Our target is an SCP domain-containing protein from the Microgenomates group.

Here is its sequence, which may cover just one domain: MFNLINRERVSRGIKLLTFDAKLVEVARVHAKDMFARGYFSHYSPENQTVADRAENLQVDFLVIGENLAYAPDIELAHKGFMNSEGHRANILSTDFSRVGVGIINGGIYGEMFVQVFTN

And here is the starting nanobody, numbered sequentially along the chain: QVQLQESGGGLVQAGGSLRLSCAASGNTYLINAYGWYRQAPGKEREFVAGILGDDPFYADSVKGRFTISRDNAKNTVYLQMNSLKPEDTAVYYCAAQTLKTQDQYWGQGTQVTVSS

Structure prediction before any mutation:
Amino acid sequence: MFNLINRERVSRGIKLLTFDAKLVEVARVHAKDMFARGYFSHYSPENQTVADRAENLQVDFLVIGENLAYAPDIELAHKGFMNSEGHRANILSTDFSRVGVGIINGGIYGEMFVQVFTN
Amino acid sequence: QVQLQESGGGLVQAGGSLRLSCAASGNTYLINAYGWYRQAPGKEREFVAGILGDDPFYADSVKGRFTISRDNAKNTVYLQMNSLKPEDTAVYYCAAQTLKTQDQYWGQGTQVTVSS
């Protein structure tokens, strides 16, 4: 999925995003929690946001974005993101420089995809 | 810093072939992606083909006709253009992108003219 994001950016002549291991953990924590507690939202039941999750993992940032998808595979999730104006805007934003992707496999229930973007 | 030099452009008849080259110099070990773009008179620059690491990808208008490749030993990326059409007439630009420094570098362009 990280290569698919940077492929979209190359095709539009915009700079690459750097893979960030802390942002991967931010993404995985939310993806796991959404499966474990049965919700699909940028907000946890405790009203925590991606910014709160990133701060809890001591990520330094000035701008942050998040894309969520529940899909059968990476290809369908990516296609869905690119067909959504809001999700596509995060993938193509020149305000971001780093990305982390969390993918949690739910077996026959599908996969949870979380993309976290920062400066 | 990275410098890019395109070559291989010229005049060709429809149905013909050309191979463009983009030679990179300087800190070439930083380069993670190359792209080919083109701009015809009165049009905006459009994407033609890219390579991210060793993963090539193409604009729909050139799929099956154009092939991007790289030779890391020569720090050069190529665009093999087959079955050329008058619509392929443009100035072709090479670009390179780095991950660690997140920079983008452009060549000066090479003219490709396809006559009917």

Every structure and every change in binding I describe comes from a computational model of the interface, not from measurement.

The first replacement, T98S in the binder's CDR3, is worth a look because it is predicted to impair binding severely. The threonine only grazes the target's L16, yet with serine there the model cannot place the binder reliably. So faint a contact doesn't explain that. Perhaps the branched threonine helps hold the loop in shape, but that is an inference. The starting design remains our baseline, the best so far and the one each mutant is built on.

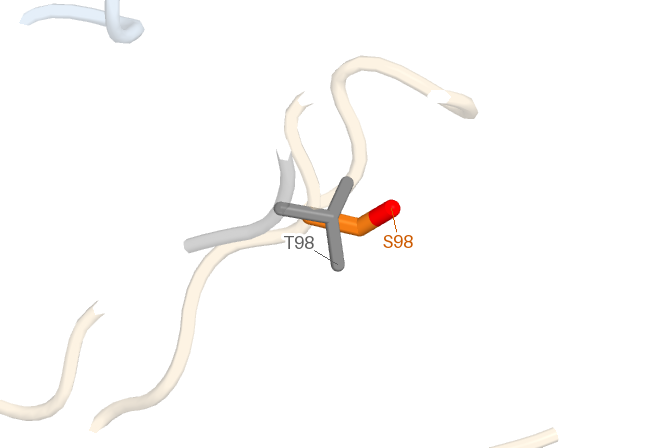
T98S, with the old side chain in gray and the new one in orange; target residues are blue in these close-ups, though none is near enough to appear here. Each close-up shows one of several predicted models, with close polar atoms joined by dashes; the discussion ignores those that don't recur across predictions.

Against that baseline, Q97L, next door in CDR3, lowers predicted affinity. The glutamine hydrogen-bonds to the backbone of the target's I14 and rests against L16. Leucine keeps L16 and reaches the target's V10, but cannot make the hydrogen bond. Further along the loop, the binder's Q102 picks up contact with target K15 and loses its hydrogen bonds to the backbone of target L16 and S97. It seems that leucine adds too little packing to pay for these losses, and we leave it behind.

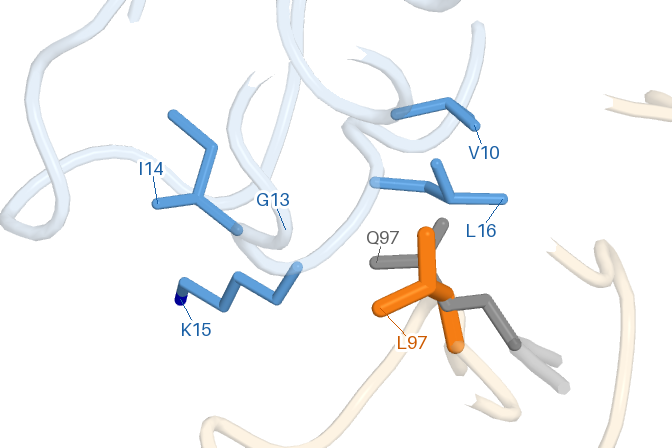
Q97L, shown with target residues V10, G13, I14, K15 and L16.

Predicted affinity after L52N, in CDR2, stands far below that of the baseline. The leucine lies against N3 and N6 on a target helix, and with asparagine no dependable binding arrangement emerges. Those target neighbors are polar, so a polar partner might sound natural. But hydrogen bonds need the right geometry, and leucine probably supplies a close nonpolar fit that an amide cannot.

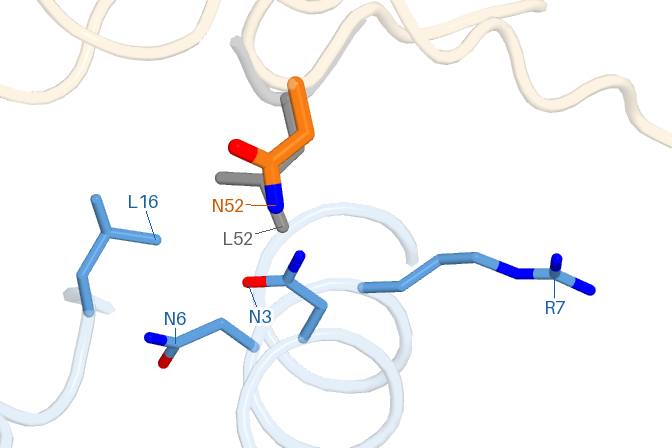
L52N, laid onto the earlier design's pose, with target residues N3, N6, R7 and L16.

For Q102L, back in CDR3, the computed call is binding greatly weakened relative to the baseline. This glutamine hydrogen-bonds to the target's T18 and to the backbone of its L16 and S97, tying a loop to a strand. A leucine side chain has nothing to offer those polar groups, and the model no longer settles on a complex. The likely lesson is that this position anchors the loop through hydrogen bonds.

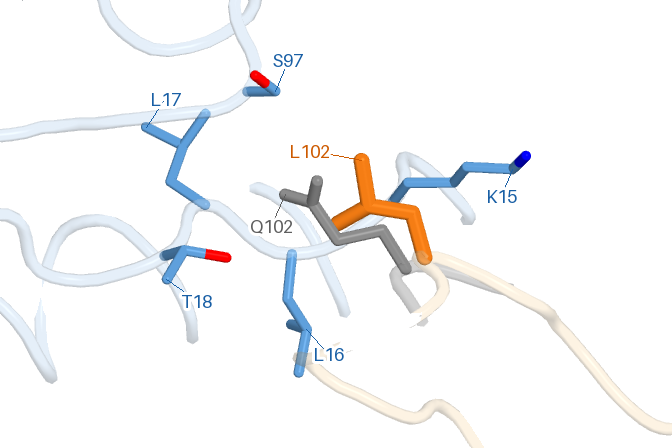
Q102L, shown with target residues K15, L16, L17, T18 and S97.

If we edit the same position by Q102N, the binder is expected to bind far less strongly. Asparagine keeps the amide and is just one carbon shorter, yet the docking again becomes uncertain. Presumably the amide has to reach all the way to the target's L16, T18 and S97. Backbone atoms have little freedom to move toward a side chain that falls short.

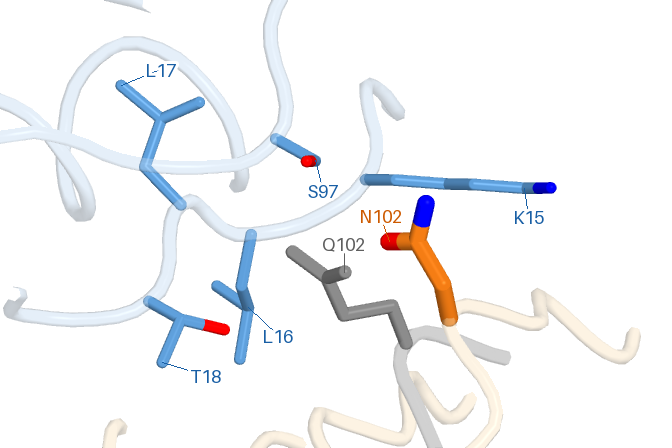
Q102N, shown with target residues K15, L16, L17, T18 and S97.

Under L99W, also in CDR3, predicted affinity goes down sharply. The binder's leucine sits against the target's L16, a simple pairing of two nonpolar side chains. With tryptophan we get no trustworthy picture of the complex. Tryptophan is hydrophobic too, but it is large and rigid, and I would infer that the space suits something more compact.

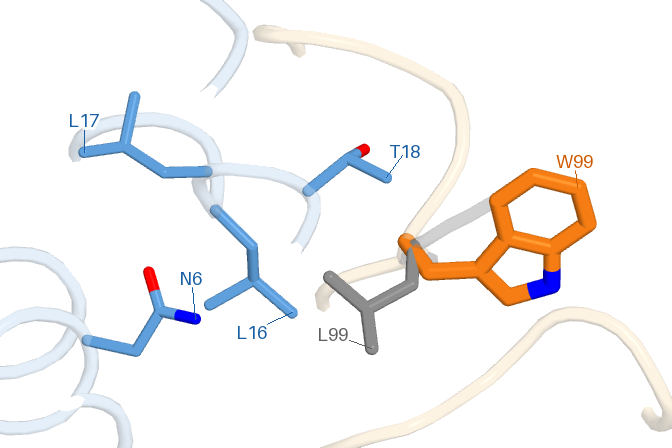
L99W, laid onto the earlier design's pose, with target residues N6, L16, L17 and T18.

L52F, in CDR2, deserves a look because the model has it impairing binding heavily. The leucine's fit against the target's N3 and N6 gives way to a complex that cannot be placed with any assurance. Phenylalanine preserves the nonpolar character, so that property alone is evidently not enough. A broad, flat ring may simply be the wrong shape for this part of the helix.

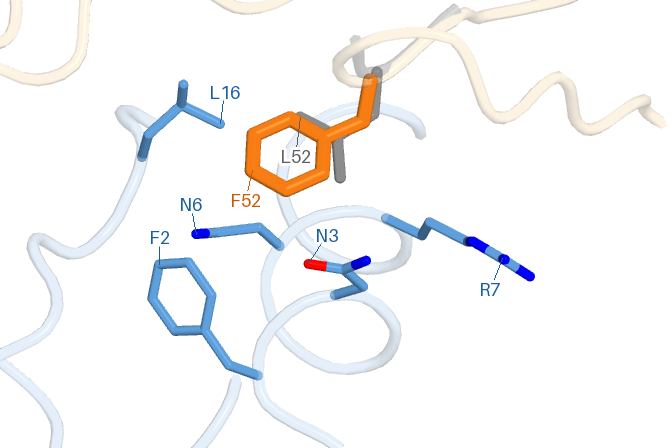
L52F, shown with target residues F2, N3, N6, R7 and L16.

With the starting design still our baseline, F57K in CDR2 lowers predicted affinity by a wide margin. The phenylalanine lies against the target's R7 and V10, and an aromatic ring is a good partner for both an arginine and a valine. The lysine mutant has no well-defined binding mode. It removes the ring and brings a positive charge toward the arginine, and either change could be responsible.

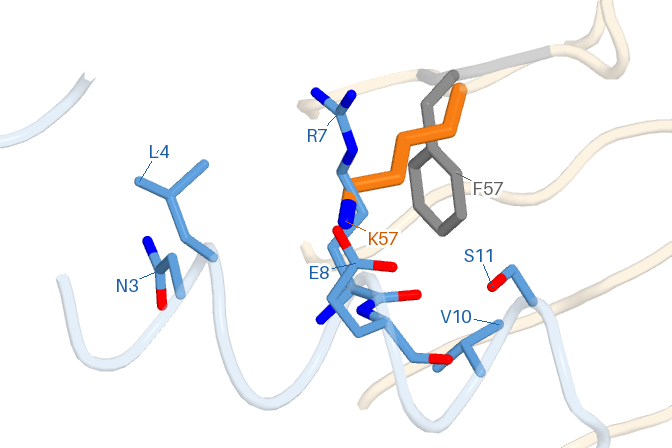
F57K, laid onto the earlier design's pose, with target residues N3, L4, R7, E8, V10 and S11.

Modelled affinity after Y34T, in CDR1, stands about level with the baseline. The tyrosine only brushes the target's V10, and threonine makes no lasting contact with the target. Elsewhere, the binder's L52 gains contact with target L16, without any clear benefit. The large ring apparently contributes little to binding, but a tie gives us no reason to change the baseline.

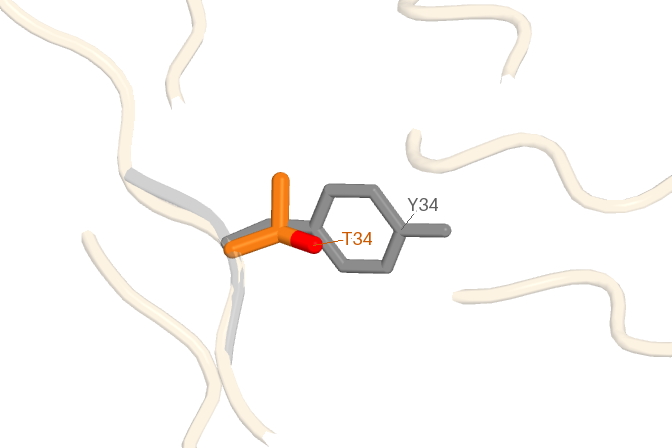
Y34T, with no target residue near enough to be drawn.

For Y34V, the prediction is binding essentially unchanged. Valine has much the same shape as threonine, with a methyl in place of the hydroxyl, and it too gives up the faint contact with the target's V10. Between these two small side chains, polarity seems to make no difference. We keep the tyrosine.

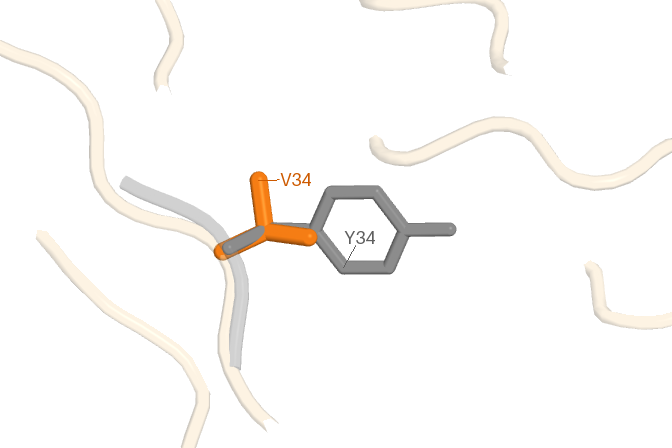
Y34V, with no target residue near enough to be drawn.

If the binder carries L52V in CDR2, it is predicted to bind less strongly. Leucine touches the target's N3 and N6, whereas the shorter valine keeps N6, loses N3 and meets R7. The setback is milder than with asparagine or phenylalanine. Taken together, these mutants suggest that the position wants an aliphatic side chain with leucine's particular reach.

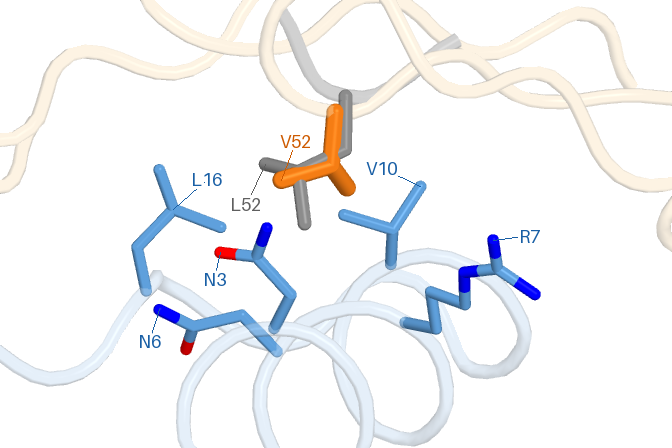
L52V, shown with target residues N3, N6, R7, V10 and L16.

Under N32R, in CDR1, computed affinity goes down. The asparagine is only just in contact with the target's L16, and arginine leans on it properly. The binder's L52, Q102 and Q104 also gain contacts, with target L16, K15 and G13 respectively. However, the binder's Y37 loses its packing against target G13, and Q102 loses its hydrogen bond to the backbone of target S97. That disturbed anchor may be the cost. Notice that adding contacts need not improve a design.

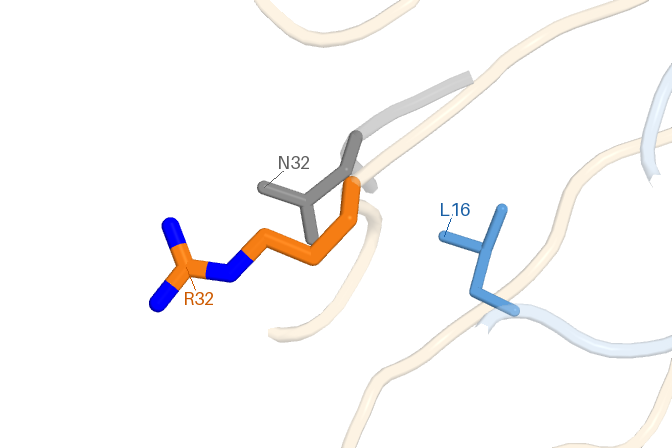
N32R, shown with target residue L16.

Q102I, in CDR3, is worth our attention because it is predicted to impair binding drastically. Like leucine, isoleucine cannot reproduce the glutamine's hydrogen bonds to the target's L16, T18 and S97, and the model finds no convincing way to dock the mutant. Changing the shape of the nonpolar side chain doesn't help, which supports the idea that this site needs a polar tip with enough reach.

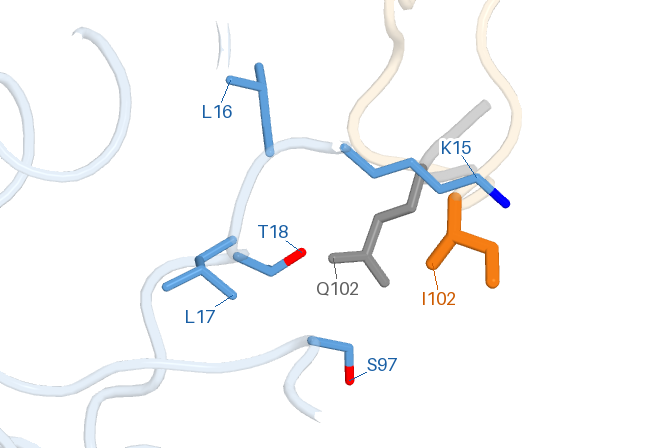
Q102I, shown with target residues K15, L16, L17, T18 and S97.

Relative to the baseline, F57L in CDR2 lowers predicted affinity steeply. Where phenylalanine covered the target's R7 and V10, leucine leaves the binder's placement in doubt. This replacement adds no charge, so repulsion cannot be the whole story at this position. The explanation that fits both lysine and leucine is that the broad aromatic face itself matters.

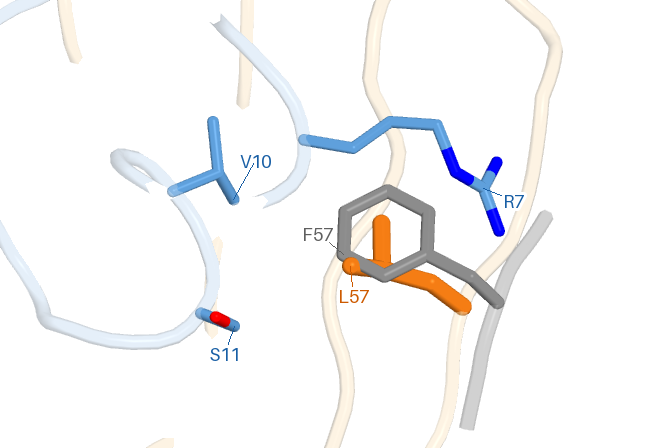
F57L, shown with target residues R7, V10 and S11.

Expected affinity after Y34L, in CDR1, stands below that of the baseline. Like threonine and valine, leucine has no persistent contact with the target, but here the binder's Y37, in the framework, also loses its packing against target G13. Leucine may be nudging its neighbors within the binder. The contacts alone don't really explain why it fares worse than the smaller side chains.

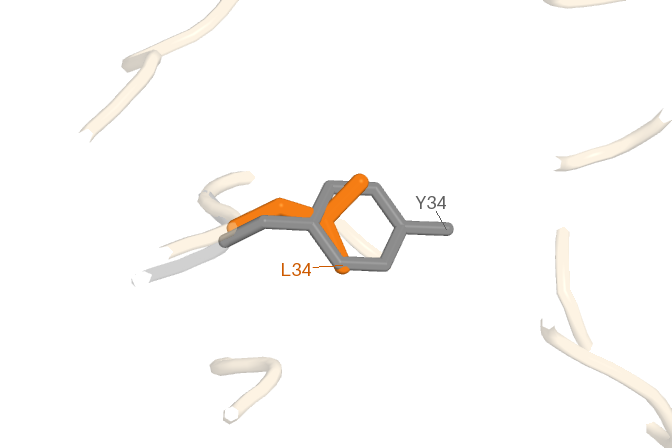
Y34L, with no target residue near enough to be drawn.

For Q104I, in CDR3, the computed call is binding improved over the baseline. The glutamine hydrogen-bonds to the backbone of the target's G13. Isoleucine gives that up and nestles against the target's I14 and K15, where another isoleucine and the carbon chain of a lysine offer nonpolar surface. The binder's Y37 again loses its packing against G13, so that contact is evidently dispensable here. The new packing appears to be worth more than the old hydrogen bond, and we carry Q104I forward as our baseline.

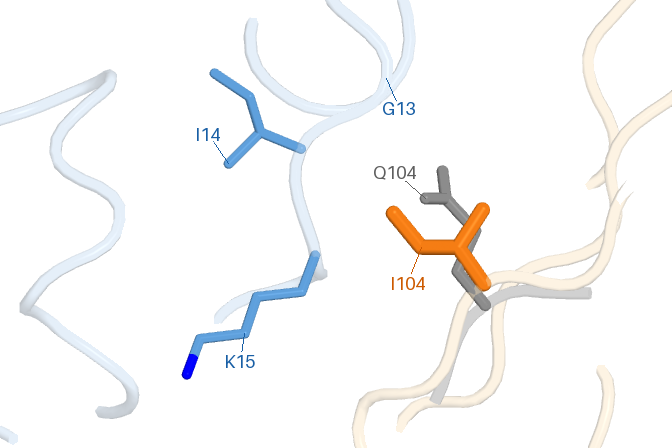
Q104I, shown with target residues G13, I14 and K15.

If this new baseline is edited by Q102R, it is expected to bind less strongly. Here the glutamine hydrogen-bonds to the backbone of target L16 and S97 and rests against T18 and S97. Arginine keeps the bond to L16 and lies along K15 and S97, but loses the bond to S97 and brings its positive charge close to the target's R9. The binder's Q97 gains a hydrogen bond to the L16 backbone, while I104 loses touch with target I14. A long polar side chain seems to preserve part of the anchor, probably at the price of repulsion and a poorer fit. The glutamine stays.

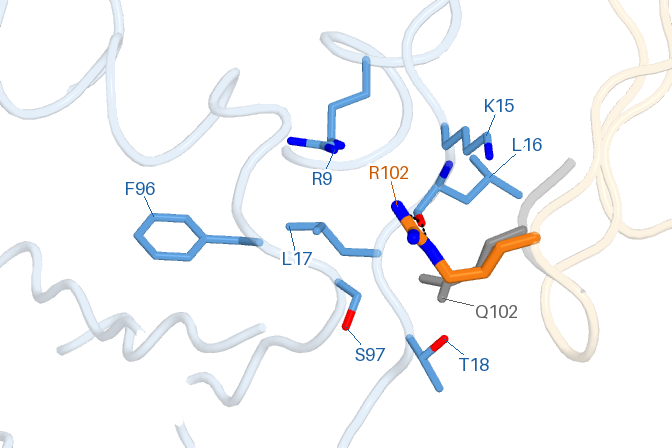
Q102R, shown with target residues R9, K15, L16, L17, T18, F96 and S97.

Under Q97F, in CDR3, predicted affinity goes up substantially. The glutamine's hydrogen bond to the backbone of target I14 is gone, but the ring keeps the contact with L16 and spreads across V10 and G13. Recall that leucine here, tried before Q104I was in place, did not reach G13 and cost the binder's Q102 its backbone hydrogen bonds. Phenylalanine leaves them intact. My reading is that its flat face fills the space where the target's helix turns into a loop, well enough to repay the lost bond. Q97F joins Q104I in the baseline.

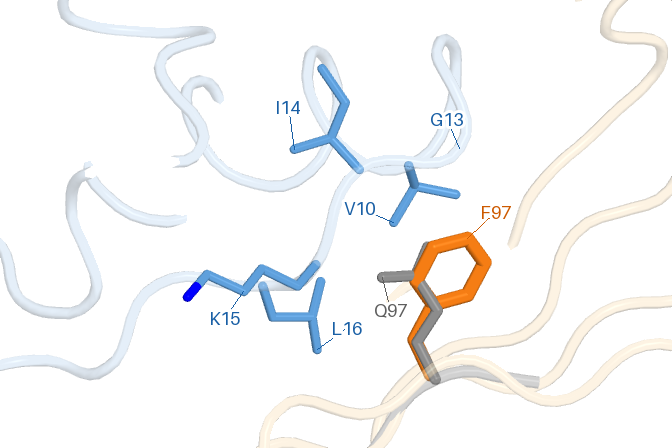
Q97F, shown with target residues V10, G13, I14, K15 and L16.

Y34R, in CDR1, is worth a look because it doesn't appreciably move predicted binding. Arginine skims the target's V10, just as tyrosine did. Even a long, charged side chain is tolerated, which fits a position that does little directly for the interface. We keep the baseline as it is.

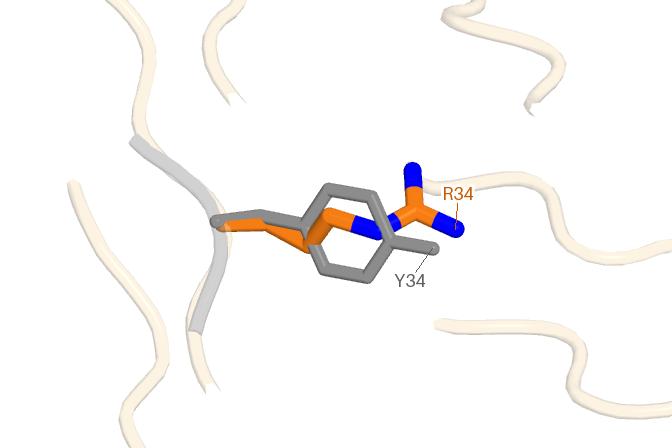
Y34R, with no target residue near enough to be drawn.

The best design overall therefore carries Q97F and Q104I. It is predicted to bind far better than the starting nanobody, and the model is confident in its interface.

Here is its sequence: QVQLQESGGGLVQAGGSLRLSCAASGNTYLINAYGWYRQAPGKEREFVAGILGDDPFYADSVKGRFTISRDNAKNTVYLQMNSLKPEDTAVYYCAAFTLKTQDIYWGQGTQVTVSS

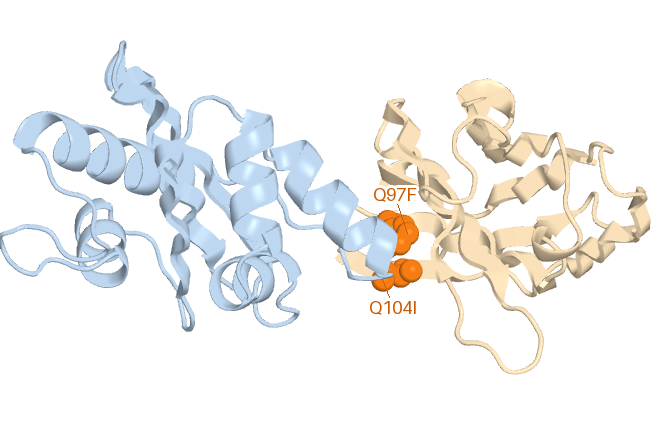
The whole final complex, with the target in pale blue, the binder in pale orange, and the side chains changed by Q97F and Q104I as orange spheres.

So what does this target want from a binder? Along its helix, the predictions favor leucine at binder position 52, against target N3 and N6, and an aromatic ring at 57, against R7 and V10. In the final model the binder's D55 also forms a salt bridge with R7, its F47 rests against S11, and its Y37 hydrogen-bonds to the V10 backbone, though none of these was tested by replacement.

Along the target loop that follows, the predictions favor well-fitted nonpolar side chains from CDR3: phenylalanine at 97 over V10, G13 and L16, leucine at 99 against L16 and T18, and isoleucine at 104 against I14 and K15. At 102 they favor glutamine, with the length and polarity to hydrogen-bond to the backbone of target L16 and S97. They also favor keeping the binder's T98 and N32, while position 34 accepts several side chains and gains from none of those tried.

The changes to avoid, by these predictions, are a different size or polarity at 52, loss of the ring at 57, tryptophan at 99, leucine at 34 or 97, and anything at 102 that is nonpolar, too short, or positively charged near the target's R9. Above all, the model favors trading a hydrogen bond for packing only where the new side chain fits the surface and the anchor at Q102 survives.